The target is a DUF1707 domain-containing protein from Streptosporangiales.

Target sequence: RTVDALAPLTVDLITVPGGDGALTPPPAGTPAELLTIKERHGSVRRDGRWTLPHRLALRTAWCDVMLDLTNAVRSAPELVIELRVNGGNVELVLAPGMVVDANELSVRHSIVAIGRDAGDNTPETLHVRLAGRIRHGRIATRWQETHR

Starting binder: NEKEYRFTVTKDKDGKYYIKKEDGEELTDEELKELSSFAKYIAKFLDKLDPNNPEVLFIVSVDD

Modelled complex:
């Protein structure tokens, strides 16, 4: 997690100034109902224009997990993330208009830090609901402007 | 036994931290003592607070 993550990636946006950098609905076909991510003692990274499932099962142990939703393709107004996380770190990177709740999340021997979208009048475009369980780990959120 | 705390932390312009339960009530002295084992982790998050995100919800569990 570095501050330069927002700077170096901007090089890609400069090369595509026209409408091809616009987030068109990518394959409007069939967003997965469930995507399962399973990993142990490693790193998990999802970023760029990945298609969000309706439900994401995150089953990790002692991993550094980074889910960057800022440019993700939103197929529904809600994303449910079902956690079965033991150890490690989970970072969610969000765009303005996305909100996170953890009302259904079981937190055991862990620290979860949920911030807020800073002062933006953007209407809610995605509700991210954290559910399931985290043990011996950490969850953090941050909001970042979508480039372009 | 585990006890889950849900509290918000804000940082004012003078750098002072204010902690309240998610429902707006203040933590008791006993509850603050139970959270002391997480104080270093909380401080690390607060040191990284974005000035544009002045309020953070923490969900923390402790053993008693």

All structures and binding effects described here are predicted by computation, and none has been measured.

The first variant swaps two binder residues, p.Asn53Leu and p.Val56Lys, and is expected to hurt binding. In the starting design, Val56 on the binder's third strand rests against target Ala113, while loop residue Asn53 grazes target Arg116, Asp117 and Ala118. The variant cannot be placed reliably, perhaps because a charged lysine suits that nonpolar contact poorly. The starting binder remains the working design.

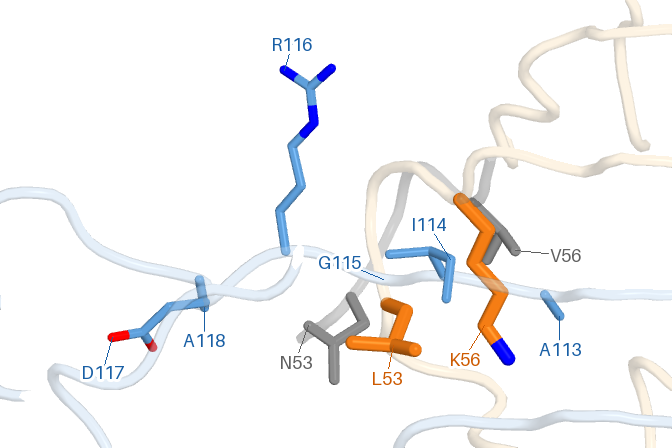
The swaps p.Val56Lys and p.Asn53Leu near target Ala113 to Ala118, with old side chains gray, new ones orange and target residues blue. Here and below, any dashes link polar atoms that lie close in one sampled model; the description keeps to bonds found in a majority of the models.

Combining p.Arg6Lys, p.Phe58Gln and p.Asp63Glu is expected to hurt badly. Beforehand, binder Arg6 hydrogen-bonds to the backbone of target Ala102, Phe58 covers target Ala113, and Asp63 hydrogen-bonds to target His109. No dependable binding mode emerges afterwards. Trading a hydrophobic ring for a polar amide is a plausible cause, though the other swaps may contribute.

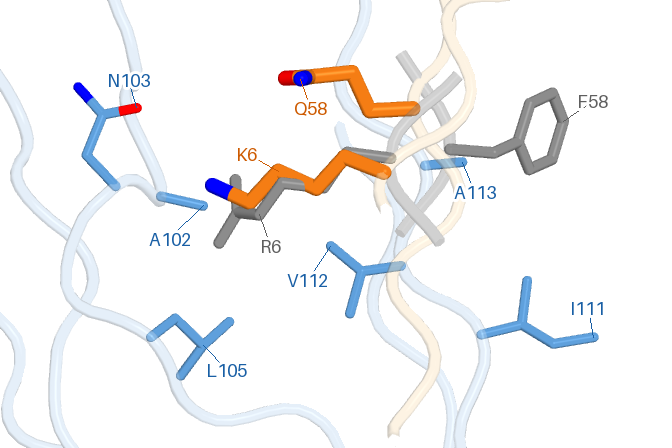
The swaps p.Phe58Gln and p.Arg6Lys, overlaid on the earlier pose, with target Ala102, Ile111 and Ala113.

Together, p.Lys40Ser, p.Phe45Leu and p.Leu57Phe are expected to help greatly, and this variant becomes the working design. On the binder's second helix, Phe45 lies against target Ile111, Ala113 and Ala140, whereas the smaller Leu45 only brushes the alanines. Binder position 57 keeps its backbone hydrogen bond to target Ile114, position 40 has no lasting contact either way, and Ile59 loses its packing against target Val112. Leucine may let the helix settle more comfortably, but the contacts do not explain so large a gain.

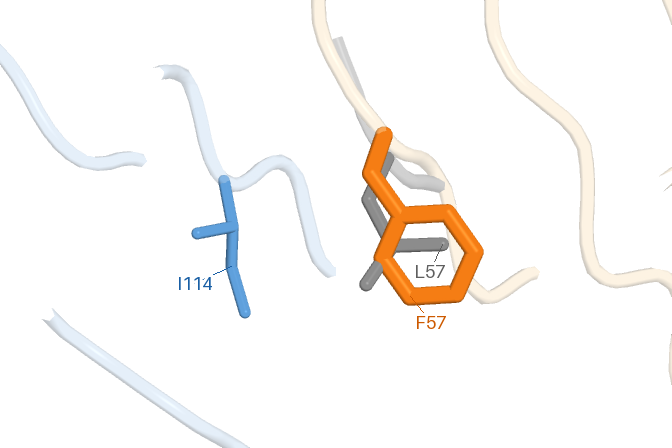
The swap p.Leu57Phe beside target Ile114.

A variant carrying p.Tyr41Trp, p.Asn53Gln and p.Phe57Ile is expected to hurt severely. Tyr41, on the binder's second helix, touches target Ile111 and Arg138, but the bulkier tryptophan retains only Ile111. Binder position 53 gives up target Ala118 to its neighbour Pro54, and Ile57 preserves the backbone bond. Tryptophan may fit poorly here, although its effect is not isolated.

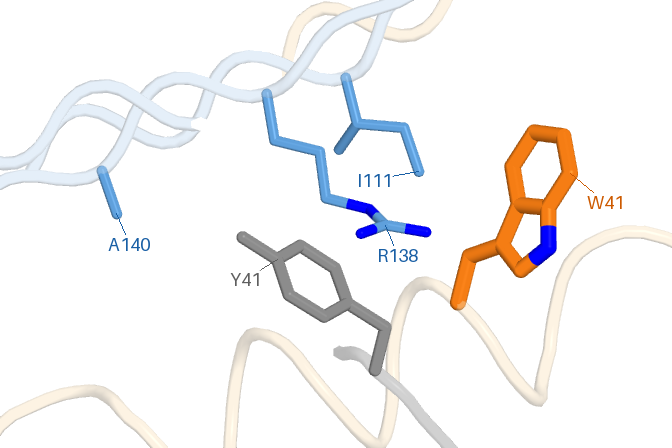
The swap p.Tyr41Trp with target Ile111, Arg138 and Ala140.

The pair p.Leu49Met and p.Pro54Lys is expected to hurt. Neither original residue holds a steady target contact. Met49, on the binder's second helix, just reaches target Gly115, Lys54 finds no partner, and binder Phe58 loses target Ile111. Removing proline may loosen the loop leading into the third strand.

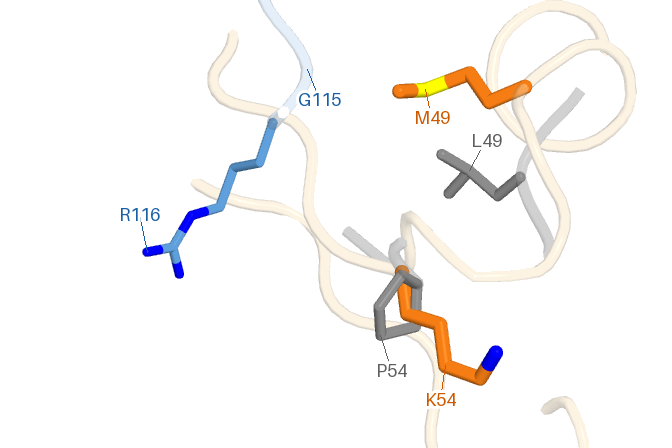
The swaps p.Leu49Met and p.Pro54Lys near target Gly115 and Arg116.

Introducing p.Phe38Val, p.Tyr41Glu and p.Ala43Ile is expected to help, and all three enter the working design. Binder Val38 keeps the loop's contact with target Ile111 using a smaller side chain. Glu41 still lies against target Ile111 and Arg138, and its negative carboxylate adds a salt bridge to the arginine. Ile43 has no lasting target contact, but along the same helix Leu45 and Leu49 now meet target Ala113, and Leu49 also reaches target Arg142. Charge pairing and closer helix packing could both contribute.

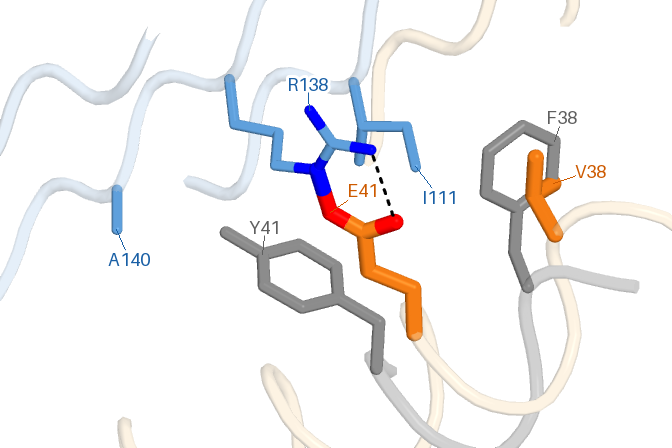
The swaps p.Tyr41Glu and p.Phe38Val with target Ile111, Arg138 and Ala140.

The swaps p.Glu2Asp, p.Leu49Phe and p.Phe58Val are expected to hurt considerably. Asp2, on the binder's first strand, keeps the salt bridge to target Arg108 but lacks the longer glutamate's packing. Phe49 spreads across target Ala113 to Gly115 and Thr141, leaving Arg142. Binder Phe58 covers target Ile111 and Ala113, whereas valine scarcely reaches the surface, and binder Val38 also loses Ile111. Poorer coverage of this hydrophobic patch is a likely cost, despite a new contact from binder Ile42.

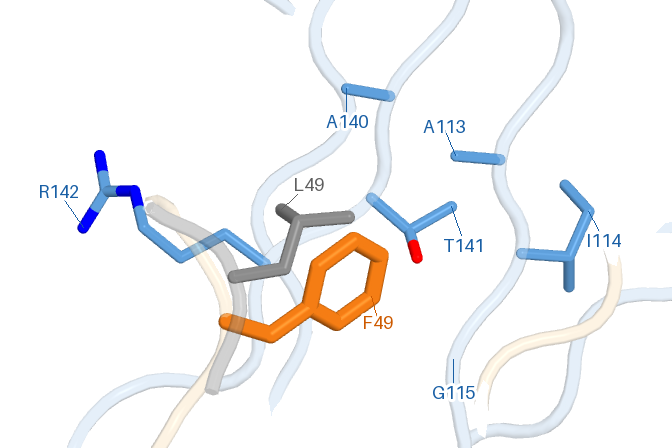
The swap p.Leu49Phe with target Ala113 to Gly115 and Ala140 to Arg142.

With p.Arg6Trp, p.Val38Leu and p.Phe57Met, the variant is expected to hurt binding sharply. Binder position 6 only skims the target near Ala102, before and after. Met57 keeps the backbone bond to target Ile114 and adds packing there, but Leu38 loses valine's hold on target Ile111. That loss may matter, suggesting that shape counts as well as hydrophobicity.

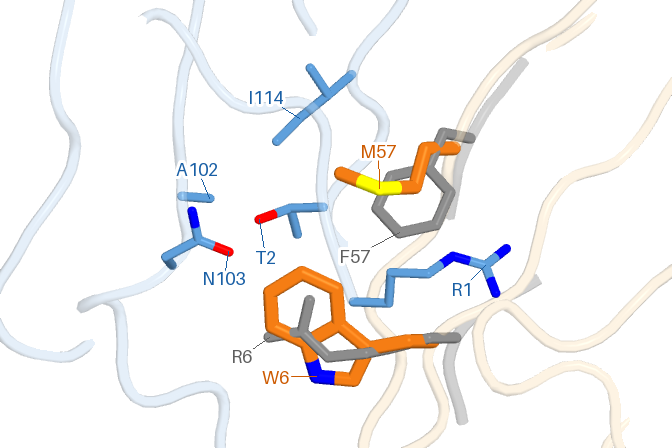
The swaps p.Phe57Met and p.Arg6Trp with target Ala102, Asn103 and Ile114.

Making p.Leu49Glu, p.Ile59Gln and p.Ser61Trp at once is expected to hurt greatly. In the working design's third strand, Ile59 lies against target Val107, and Ser61 tucks beside target Val107 and Arg108 while hydrogen-bonding to the His109 backbone. The variant has no trustworthy placement. Polar groups at binder positions 49 and 59 probably spoil hydrophobic packing, and tryptophan may not fit where serine does.

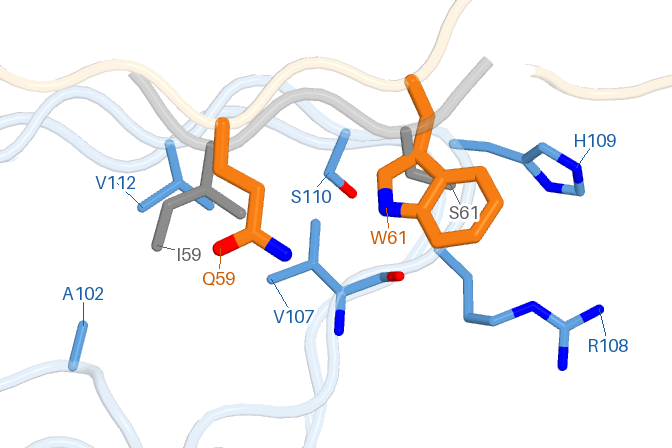
The swaps p.Ser61Trp and p.Ile59Gln near target Val107 to Ser110 and Val112.

The set p.Val38Phe, p.Leu49Phe and p.Phe57Leu is expected to hurt markedly. Binder Phe38 still touches target Ile111, and Leu57 keeps its backbone bond. Phe49 exchanges target Arg142 for Gly115 and Thr141, and the binder shifts on the surface. The rigid ring may help displace it, though the other swaps could too.

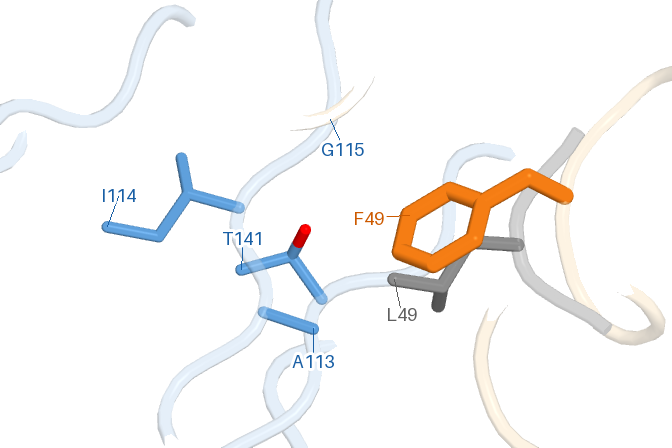
The swap p.Leu49Phe with target Ala113, Gly115 and Thr141, the old binder overlaid on the new pose.

Pairing p.Glu41Thr with p.Leu49Tyr is expected to make little difference, so neither is kept. Binder Thr41 retains its packing but forfeits the salt bridge to target Arg138, and Leu45 loses target Ala113. Tyr49 keeps leucine's partners, adds target Gly115 and Thr141, and hydrogen-bonds to the backbones of target Ala113 and Thr141. These bonds, which phenylalanine's side chain cannot make, may offset the losses.

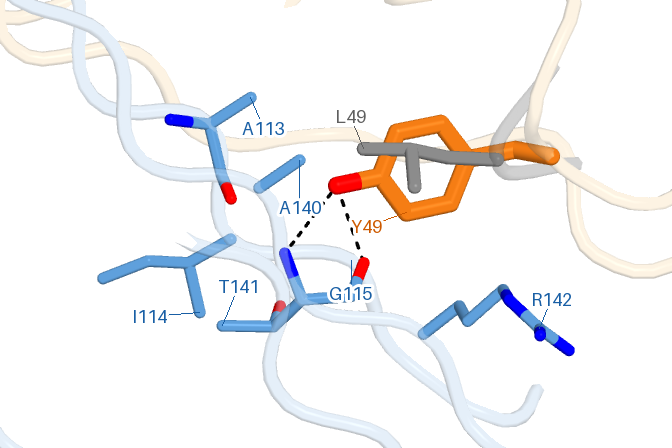
The swap p.Leu49Tyr with target Ala113, Gly115, Thr141 and Arg142.

Taken together, p.Glu2Trp, p.Leu49Trp and p.Asn53Ala are expected to hurt. Binder Trp2 still leans on target Arg108 but loses the salt bridge and the contacts with target His109. Trp49 meets target Thr141 in place of Ala113 and Arg142, position 53 stays marginal, and the binder moves. Both the lost charge and the added bulk are plausible causes.

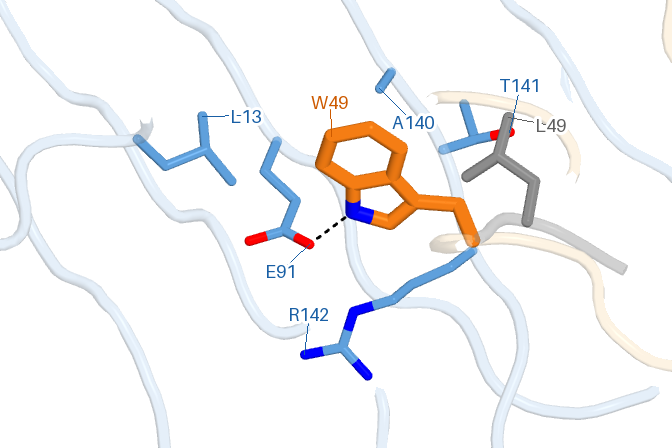
The swap p.Leu49Trp near target Ala140 to Arg142, the old binder overlaid on the new pose.

The variant with p.Ile19Phe and p.Lys44Tyr is expected to help, and it becomes the working design. Neither position 19, on the binder's second strand, nor position 44, on its second helix, touches the target steadily before or after. The aromatic rings might support the binder's own fold, but the interface contacts offer no explanation.

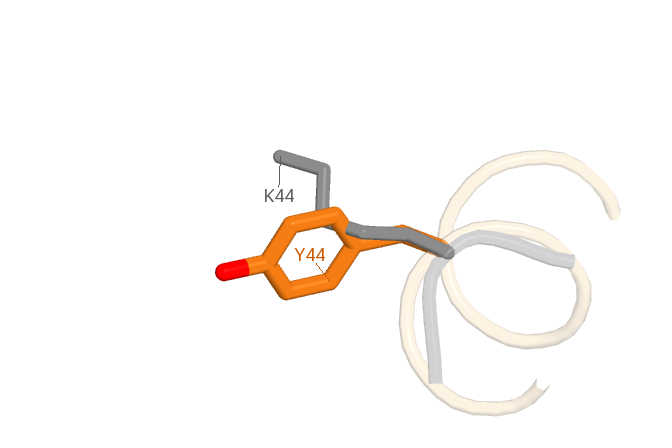
The swap p.Lys44Tyr, with no target residue near enough to be drawn.

Applying p.Glu26Phe, p.Leu49Met and p.Ser61Ala is expected to hurt. Binder Ala61 keeps the packing and strand pairing, but has no hydroxyl to bond to the backbones of target Val107 and His109. Met49 trades target Arg142 for Ile114 and Thr141, while loop position 26 stays out of contact. Binder Leu45 also loses target Ala113, and Asp50 its salt bridge to target Arg116. The missing hydroxyl is thus one of several possible costs.

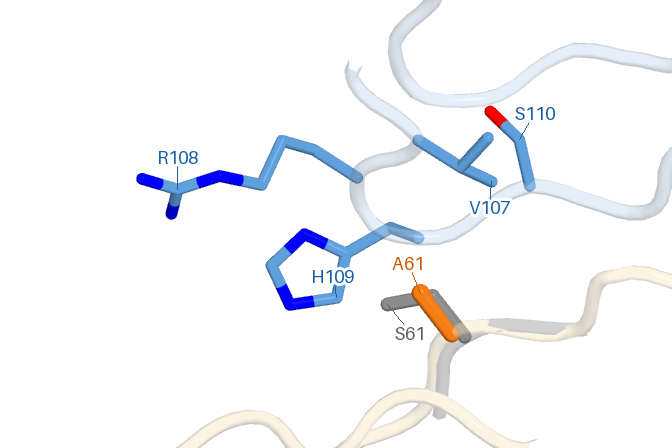
The swap p.Ser61Ala beside target Val107 to Ser110.

Little change is expected from p.Asp47Lys, p.Asn52Gln and p.Pro54Lys, and the working design stands. In the binder's loop, Gln52 gains a hydrogen bond to target Glu145, while positions 47 and 54 still make little or no contact. Binder Leu49 loses target Ala113 and Asp50 loses its salt bridge, so gains and losses may cancel.

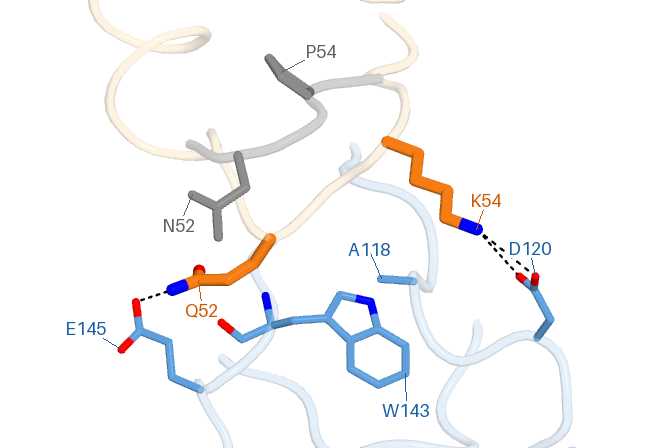
The swaps p.Asn52Gln and p.Pro54Lys near target Ala118, Trp143 and Glu145, the old binder overlaid on the new pose.

The combination of p.Val38Leu, p.Val56Leu and p.Phe58Tyr is expected to hurt severely. The original binder residues together cover target Ile111, Ala113 and Gly115, and the variant's position on the target is uncertain. Although each swap looks conservative, longer branches may crowd this patch, and tyrosine may bury a hydroxyl without a partner.

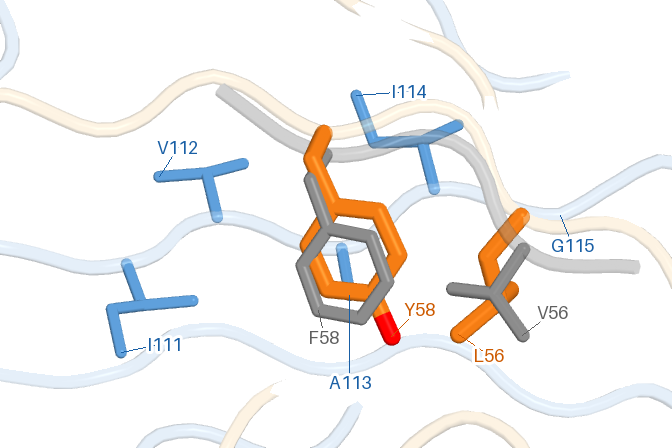
The swaps p.Phe58Tyr and p.Val56Leu along target Ile111 to Gly115.

A variant bearing p.Glu30Asp, p.Lys48Glu and p.Phe57Leu is expected to hurt. Position 30, on the binder's first helix, stays out of contact, and Leu57 meets target Ile114 as phenylalanine does. Binder Lys48 grazes target Glu91, so a glutamate there, which loses that contact, may be repelled. The salt bridge from binder Asp50 to target Arg116 also disappears.

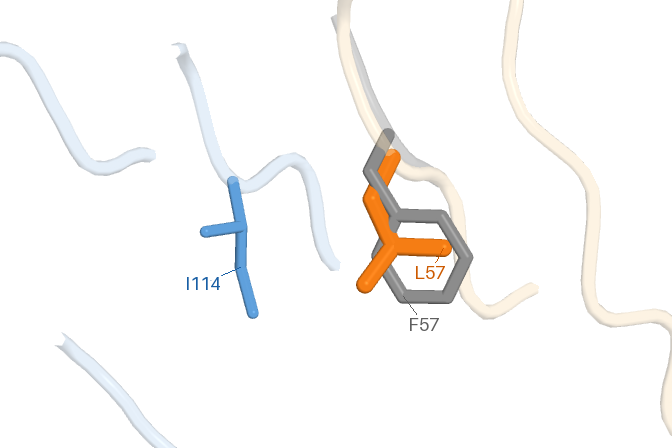
The swap p.Phe57Leu beside target Ile114.

The swaps p.Asp50Leu and p.Phe57Leu are expected neither to help nor to hurt, and are not carried forward. Binder Leu50 cannot form the salt bridge to target Arg116, but Leu57 now lies against that arginine while holding target Ile114. Neither the bridge nor the ring appears essential, which cautions against crediting Phe57 alone for the earlier large gain.

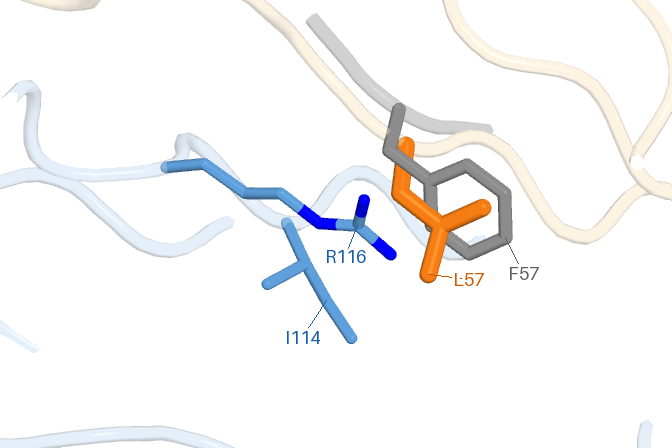
The swap p.Phe57Leu with target Ile114 and Arg116.

With p.Glu41Ala, p.Asp50Trp and p.Phe58Met, binding is expected to stay about level, leaving the working design unchanged. The salt bridges to target Arg138 and Arg116 vanish, and binder Met58 keeps target Ala113 but not Ile111. New contacts may compensate, since binder Lys48 forms a salt bridge with target Glu91 and Asn53 settles against target Gly115 and Arg142.

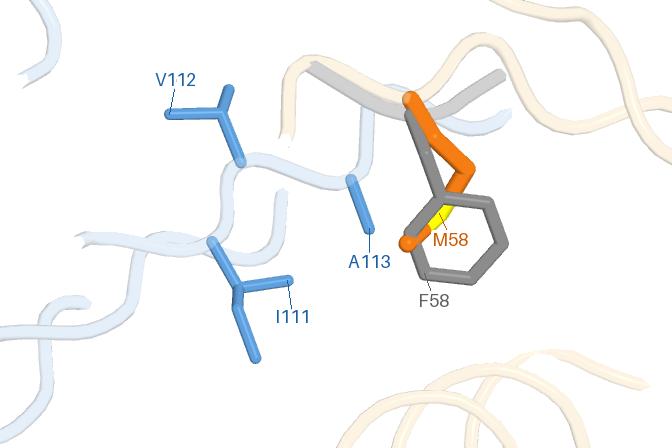
The swap p.Phe58Met with target Ile111, Val112 and Ala113.

The best design overall carries p.Ile19Phe, p.Phe38Val, p.Lys40Ser, p.Tyr41Glu, p.Ala43Ile, p.Lys44Tyr, p.Phe45Leu and p.Leu57Phe. It is predicted to bind far better than the starting binder, through a confidently modelled interface.

Final sequence: NEKEYRFTVTKDKDGKYYFKKEDGEELTDEELKELSSVASEIIYLLDKLDPNNPEVFFIVSVDD

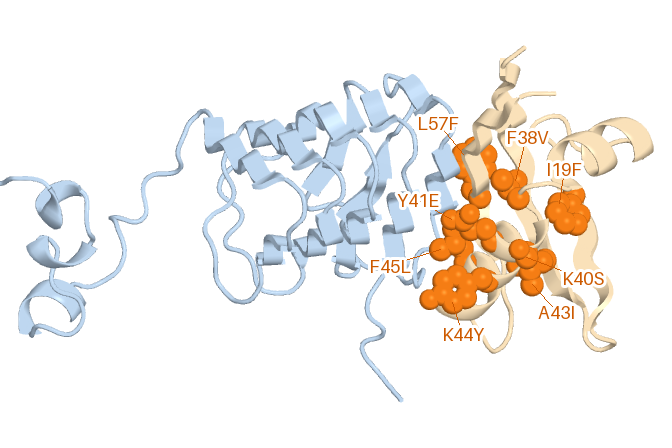
The final complex, with the target pale blue, the binder pale orange and side chains that differ from the start as orange spheres.

The predictions favor a binder whose third strand pairs with the target's backbone, joining binder positions 57, 59 and 61 to target Ile114, Val112 and Ser110. Side-chain preferences are inferences, since no swap is tested alone. Along that binder strand they point to compact Val56, phenylalanine or leucine at 57, a large nonpolar residue at 58, hydrophobic Ile59 and Val60, and a small hydrogen-bonding serine at 61.

Beside the strand, the predictions favor binder Val38, Leu45 and Leu49 covering target Ile111 and Ala113, with tyrosine a tolerated alternative at 49. Acidic binder residues at 2, 41 and 50 complement target Arg108, Arg138 and Arg116, although the latter two bridges appear replaceable. The swaps to avoid in the binder are those found only in variants expected to hurt, notably leucine at 38, tryptophan at 41, glutamate at 48, phenylalanine, tryptophan, methionine or glutamate at 49, polar groups at 56, 58 or 59, and the tested replacements for Glu2 and Ser61.